Biochemist: The target is a bacterial ATP-dependent DNA helicase RecG C-terminal domain-containing protein.

Target sequence: MIKTIYQDKYNPNKTWEVTSMSHGFYLKQFICNKQFGRGLRTTREYIKSIGILDMKIITRWEEPER

Starting minibinder: MSEAEKKRFLLRELERFARDPEAQQRILERHPGSPRMRAWVERLRALRRRPDRGAREALADELLRGARGGDTAAQLFVLHVIGPAQ

Modelled complex:
């Protein structure tokens, strides 16, 4: 699975972790590097519709799926 | 981040969201059958027309409890409120 951290263009304290898995996407929202709420199972289309995929990529890495 | 800090941050973001009719319309379009999304947007619109600190804080408390407790509608609403800047 591929994990990507996006950072808001105007507020660096807003970040999102998008996890791309073989069967879906998982989204976590962070404020000041602390997770805000629970993660959400979703689609790439939904994540794109919010504008997250247009934000600045800070880091990307791969982890094994379980 | 303390619960008070989370609430202050959410209150600022709710104010920004209340001034953003395009963001409001996007969440309503993404969730057209959701009376909860519509009710939250209408509460924010009403609070912009007639400010009420206690009602605004109660809305923030409700959303924080929902997002923490796994209420999917609250999580999605907060995701749009604390979404990318326009």
């Amino acid at each position: 699975m591929i994990k990507t951290i996006y950072q808001d263009k105007y507020n660096p304290n807003k970040t999102w972790e998008v996890t791309s898995m073989s069967h879906g996407f998982y989204l976590k929202q962070f404020i000041c590097n602390k997770q805000f709420g629970r993660g959400l199972r979703t689609t790439r289309e939904y994540i794109k519709s919010i504008g997250i995929l247009d934000m600045k990529i800070i880091t990307r890495w791969e982890e094994p799926e379980r | 981040m303390s619960e008070a800090e989370k609430k202050r941050f959410l209150l600022r973001e709710l104010e920004r969201f209340a001034r953003d009719p395009e963001a409001q319309q996007r969440i309503l379009e993404r969730h057209p059958g959701s009376p909860r999304m519509r009710a939250w947007v209408e509460r924010l619109r009403a609070l912009r027309r007639r400010p009420d600190r206690g009602a605004r804080e109660a809305l923030a408390d409700e959303l924080l409890r929902g997002a923490r407790g796994g209420d999917t509608a609250a999580q999605l609403f907060v995701l749009h409120v604390i979404g990318p800047a326009q």

Structural biologist: Every structure and outcome here comes from computational prediction, not from measurement.

Biochemist: With the starting binder as the parent, what does the swap R26S do?

Structural biologist: The variant comes out far behind in the prediction. R26, in the binder's helix 2, only grazes target S49, yet with serine there is no reliable binding pose. That small contact doesn't explain so large a loss.

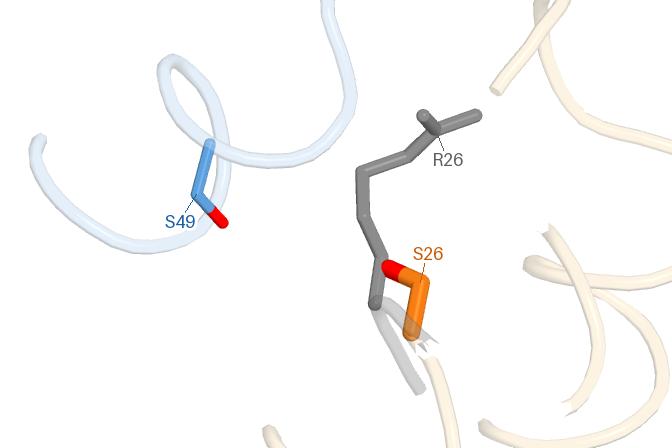
R26S beside target S49, with the old side chain gray, the new one orange and the target blue. In every panel, a dashed line is a polar contact in that particular model; the text follows the consensus of the predictions, so the two can differ.

Biochemist: What about E13Q?

Structural biologist: Predicted affinity decreases sharply. E13, in helix 1, forms a salt bridge with target K14, and the variant has no dependable placement. Glutamine is similar in size but neutral, which suggests that the charge matters.

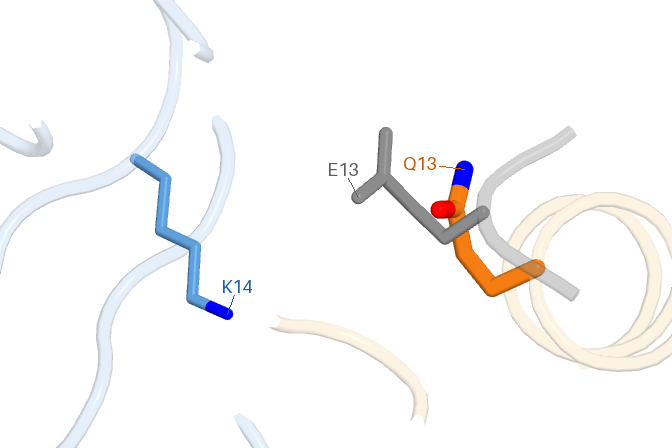
E13Q with target K14.

Biochemist: And R16S together with R26Q?

Structural biologist: That pair is predicted to bind far worse, with its pose uncertain. R16, in helix 1, sits near the like-charged target K14, so removing it might have eased repulsion. But R26, beside target S49, is also replaced again, and either swap could be responsible.

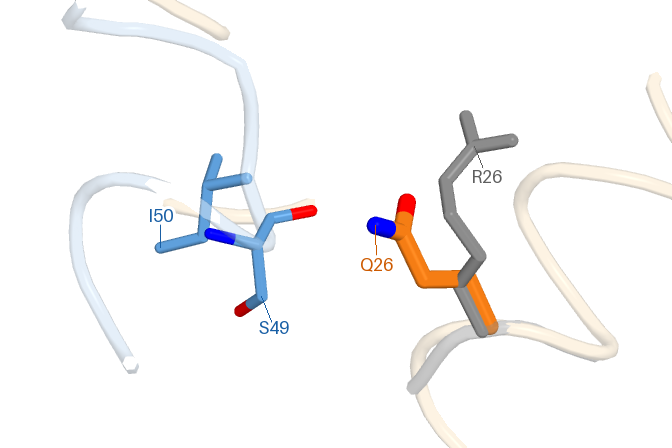
R26Q laid onto the parent's pose, with target S49 and I50.

Biochemist: How does L76M with G83P fare?

Structural biologist: The modelled interface deteriorates badly, leaving no trustworthy arrangement. L76, in helix 5, rests against target L40 and Y46, while the backbone of loop residue G83 hydrogen-bonds to target K14. Methionine may fit less snugly, or proline may constrain the loop unfavorably.

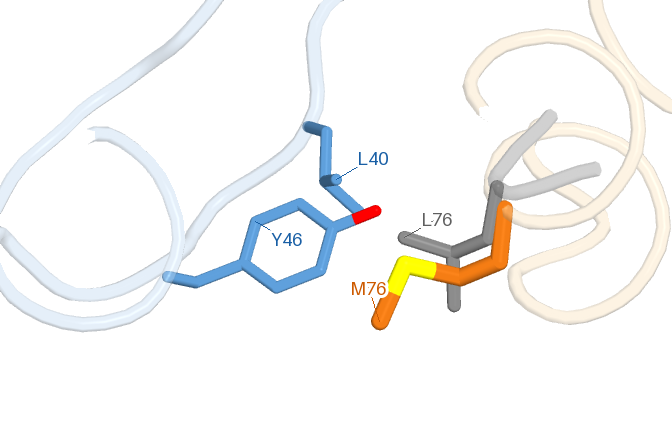
L76M with target L40 and Y46.

Biochemist: What happens with L79Q and I82L?

Structural biologist: They are predicted to destabilize the complex greatly. Both sit in helix 5. L79 packs against target L27 and I50, and I82 against target K14, Q29, I31 and F36. The variant can't be placed reliably. Burying a polar glutamine is plausibly costly, though the new shape at 82 may contribute.

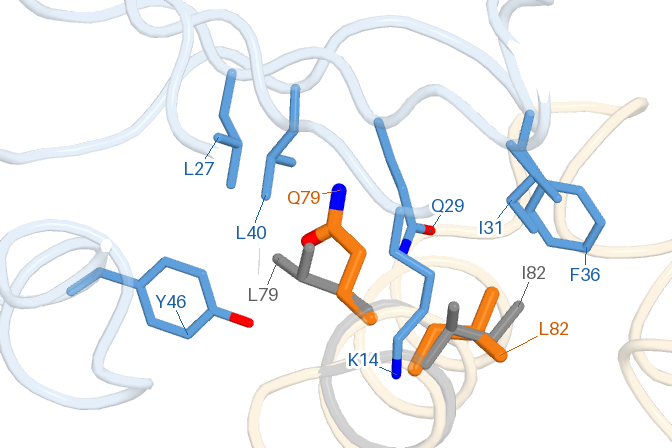
L79Q and I82L among target K14, L27, Q29, I31 and F36.

Biochemist: And H31N?

Structural biologist: It falls far behind in the prediction, without a clear pose. H31, in a binder loop, both packs against target Y46 and hydrogen-bonds to it. Asparagine can form hydrogen bonds too, so the ring's reach and flat surface probably matter.

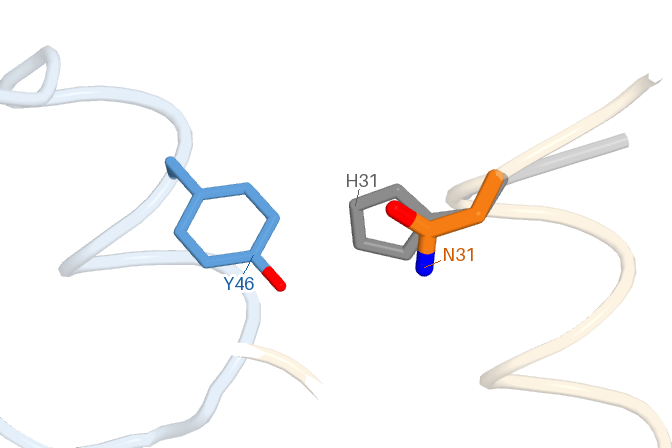
H31N with target Y46.

Biochemist: What do V78I and L79I do together?

Structural biologist: Predicted affinity drops steeply, and no convincing complex emerges. In the parent's helix 5, V78 lies against target F36, and L79 against target L27 and I50. Both replacements are hydrophobic, so at least one site seems sensitive to size or branching.

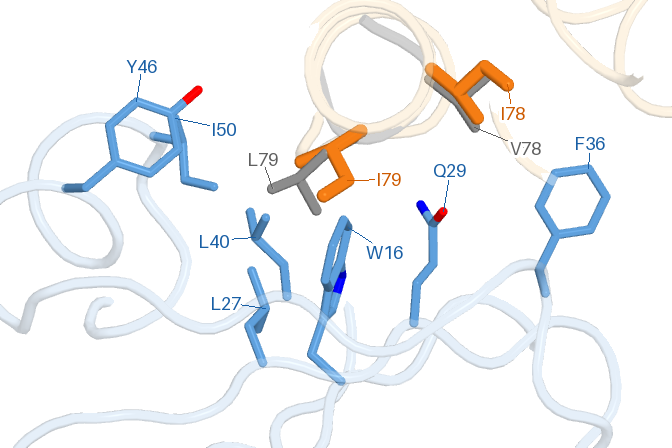
V78I and L79I with target residues including L27, F36 and I50.

Biochemist: How about L79V with I82M?

Structural biologist: This variant is also predicted to bind far worse, and its position is unresolved. Valine may fall short of target L27 and I50, while flexible methionine may not reproduce isoleucine's fit against target I31 and F36. The starting design remains the parent.

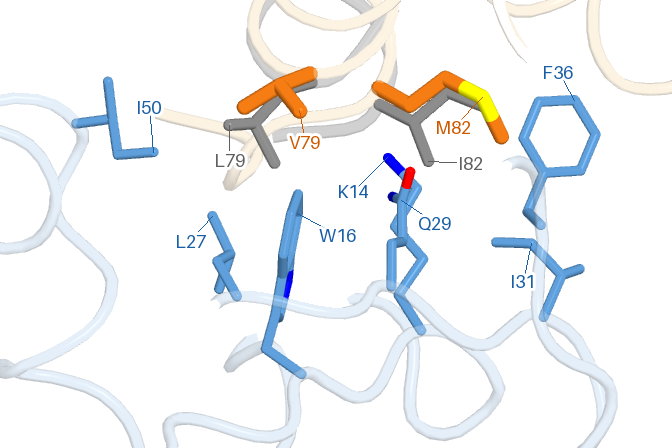
L79V and I82M with target residues including L27, I31, F36 and I50.

Biochemist: What does M1G do?

Structural biologist: It comes out ahead in the prediction and becomes the parent. The binder's terminal methionine lies against target I31 and K34, whereas glycine makes no lasting contact here. Binder K6 gains a hydrogen bond to the backbone of target Q35, and binder R30 stops packing against target S49. Removing the side chain may let helix 1 settle more favorably.

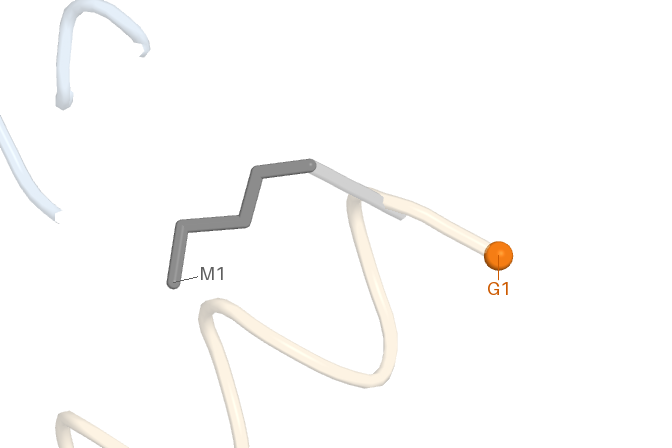
M1G, with the old binder laid onto the new pose.

Biochemist: And K6V with G69Q?

Structural biologist: The modelled interface improves, so both swaps carry forward. In helix 1, K6 contacts target Q35 and F36, while V6 instead meets target I31 and K34, the patch methionine once covered. Binder F9 also gains packing against target N11 and N13, although backbone hydrogen bonds to target R38 and Q29 are lost. Position 69, in helix 4, only brushes target R38 either way. A compact hydrophobic valine is a plausible source of the gain, but it isn't tested alone.

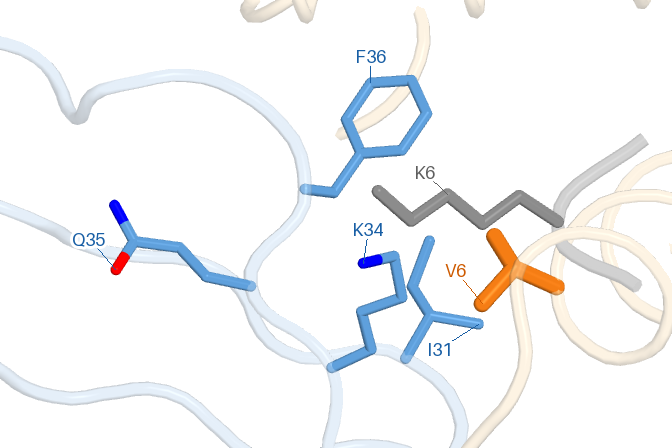
K6V with target I31, K34, Q35 and F36.

Biochemist: What about R12G and R68D?

Structural biologist: Predicted affinity is essentially unchanged, and the parent stays. Position 12, in helix 1, has no persistent target contact before or after. Position 68, in helix 4, hydrogen-bonds to target R38 through its backbone in both, which may be why reversing its charge is tolerated.

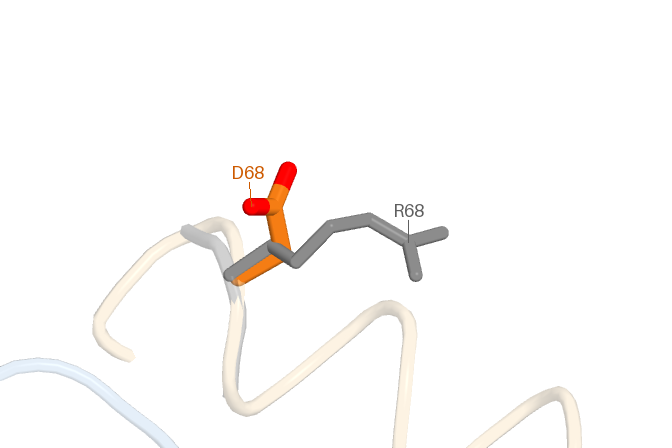
Close-up of R68D on the binder.

Biochemist: How do L64M and G83A fare?

Structural biologist: Together they are predicted to stabilize the complex, giving a new parent. M64, in helix 4, keeps leucine's packing against target F36. A83 loses glycine's backbone hydrogen bond to target K14 and only skims target K14 and I50. Elsewhere, binder V6 and L10 gain contact with target F36 and binder Q75 adds a backbone hydrogen bond to target Q29, while binder A85 lets go of target D8 and Y10. Fuller burial of the F36 ring may outweigh those losses, but neither swap can take sole credit.

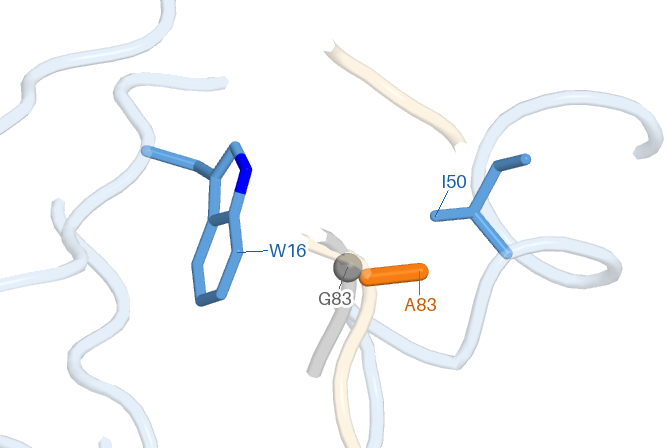
G83A with target W16 and I50.

Biochemist: And L10F with P84T?

Structural biologist: The modelled interface deteriorates greatly. F10, in helix 1, still meets target F36, as leucine does. But loop residue P84 nestles among target W16, I50, G51, I52 and M55, and threonine keeps none of those contacts. Vacating that hydrophobic patch is the likely cost, though the bulkier F10 could share the blame.

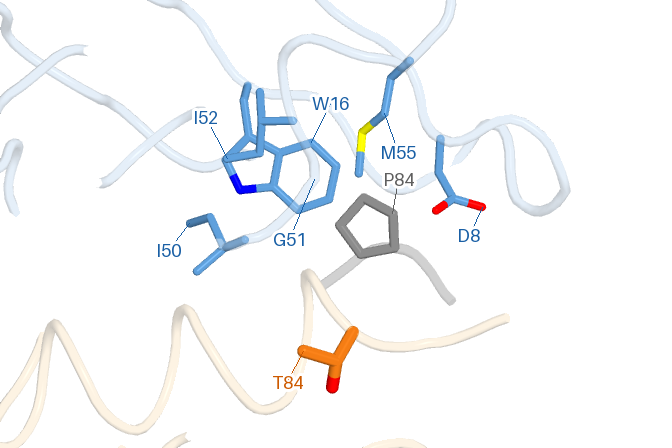
P84T with target D8, W16, I50, G51, I52 and M55.

Biochemist: What happens with F9Q and R68W?

Structural biologist: The variant comes out about level in the prediction and isn't kept. F9, in helix 1, touches target N11, N13, K14, I31 and C32, of which glutamine retains I31 and C32. W68 preserves the backbone bond to target R38. New packing of binder E13 against target K14, and binder L79 against target Y46, may compensate for the missing ring.

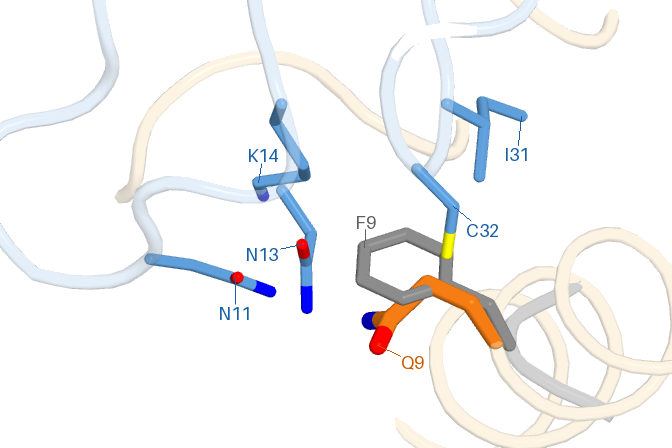
F9Q with target N11, N13, K14, I31 and C32.

Biochemist: How about L79E with A83E?

Structural biologist: They are predicted to destabilize the complex severely, leaving no credible pose. L79 sits against target L27, Q29 and I50, and A83 lies near target K14 and I50. Burying a carboxylate in largely nonpolar surroundings is probably expensive, although the two effects can't be separated.

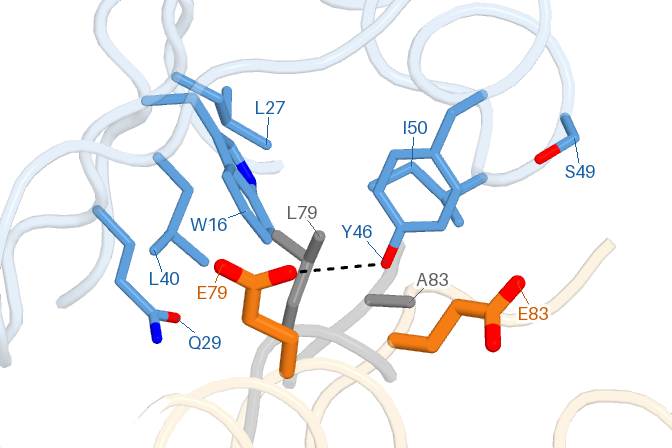
L79E and A83E with target residues including W16, L27, Q29 and I50.

Biochemist: And E5G with Q86R?

Structural biologist: Predicted binding is much the same, so the parent stands. Position 5, in helix 1, just grazes target C32 with either residue. At the binder's tail, Q86 hydrogen-bonds to the backbone of target I50, and arginine to that of target S49, apparently an even trade, although binder R30 loses its own bond to S49.

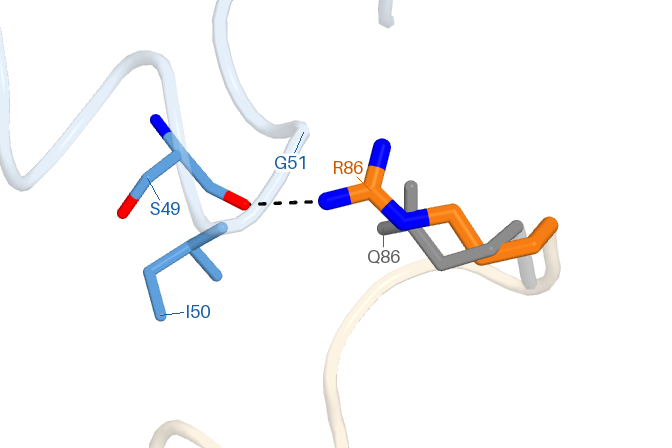
Q86R with target S49, I50 and G51.

Biochemist: What does Q69E do?

Structural biologist: It ties with the parent in the prediction and isn't adopted. An acid near target R38 might seem attractive, but glutamate, like glutamine, hardly reaches it, and no salt bridge appears.

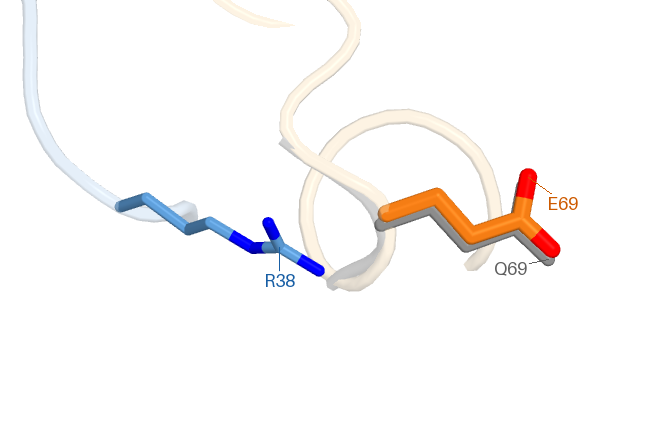
Q69E with target R38.

Biochemist: And V78Q?

Structural biologist: Predicted affinity decreases greatly. Glutamine still touches target F36, as valine does, but binder L10 loses that ring and binder V6 loses target I31, despite some new packing elsewhere. A longer, polar side chain seems to disturb the surrounding hydrophobic cluster even while keeping its own contact.

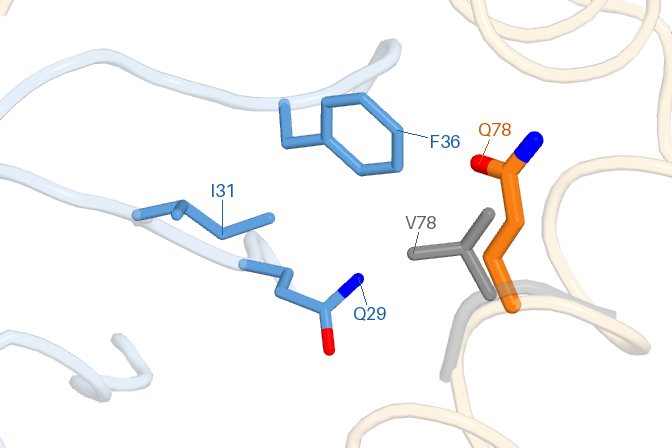
V78Q with target Q29, I31 and F36.

Biochemist: What about Q69F?

Structural biologist: The modelled interface is about as good as before, and the parent is retained. Phenylalanine makes the same glancing contact with target R38 as glutamine, suggesting that this position is too peripheral for its chemistry to count for much.

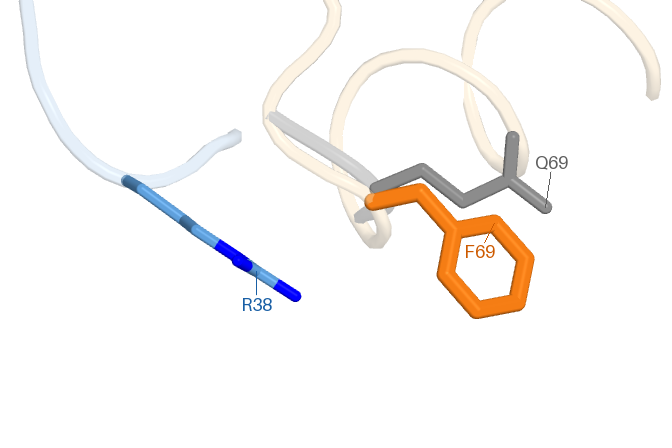
Q69F with target R38.

Biochemist: Which design is best overall?

Structural biologist: The one carrying M1G, K6V, L64M, G69Q and G83A. It is predicted to bind far better than the starting design, and its interface is modelled with confidence.

Its sequence is: GSEAEVKRFLLRELERFARDPEAQQRILERHPGSPRMRAWVERLRALRRRPDRGAREALADELMRGARQGDTAAQLFVLHVIAPAQ

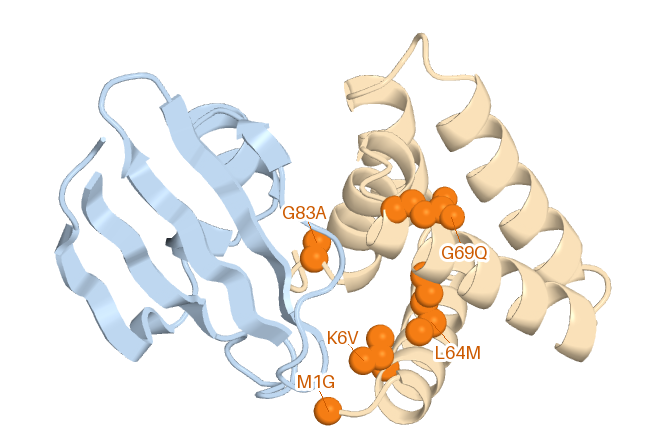
The final complex, with the target pale blue, the binder pale orange and side chains that differ from the start as orange spheres.

Biochemist: So what does this target want from a binder?

Structural biologist: The predictions favor closely fitted hydrophobic side chains. Binder V6, L10, M64, A67 and V78 surround target F36. Binder L76 covers target L40 and Y46, L79 meets target L27 and I50, I82 meets target W16 and I31, and P84 occupies the patch around target W16, I52 and M55. Around that core, they favor an acid at binder position 13 for target K14, histidine at 31 for target Y46, and glycine at 1. Keeping binder R26 is also favored, for reasons the contacts don't reveal.

Binder positions 5, 9, 12, 68, 69 and 86 tolerate the replacements tried. The predictions argue against glutamine at 78 and, from paired swaps, against polar or charged residues at 79 and 84. Even conservative hydrophobic swaps in helix 5 appear only in variants predicted to bind far worse, so shape seems to matter there as well as hydrophobicity.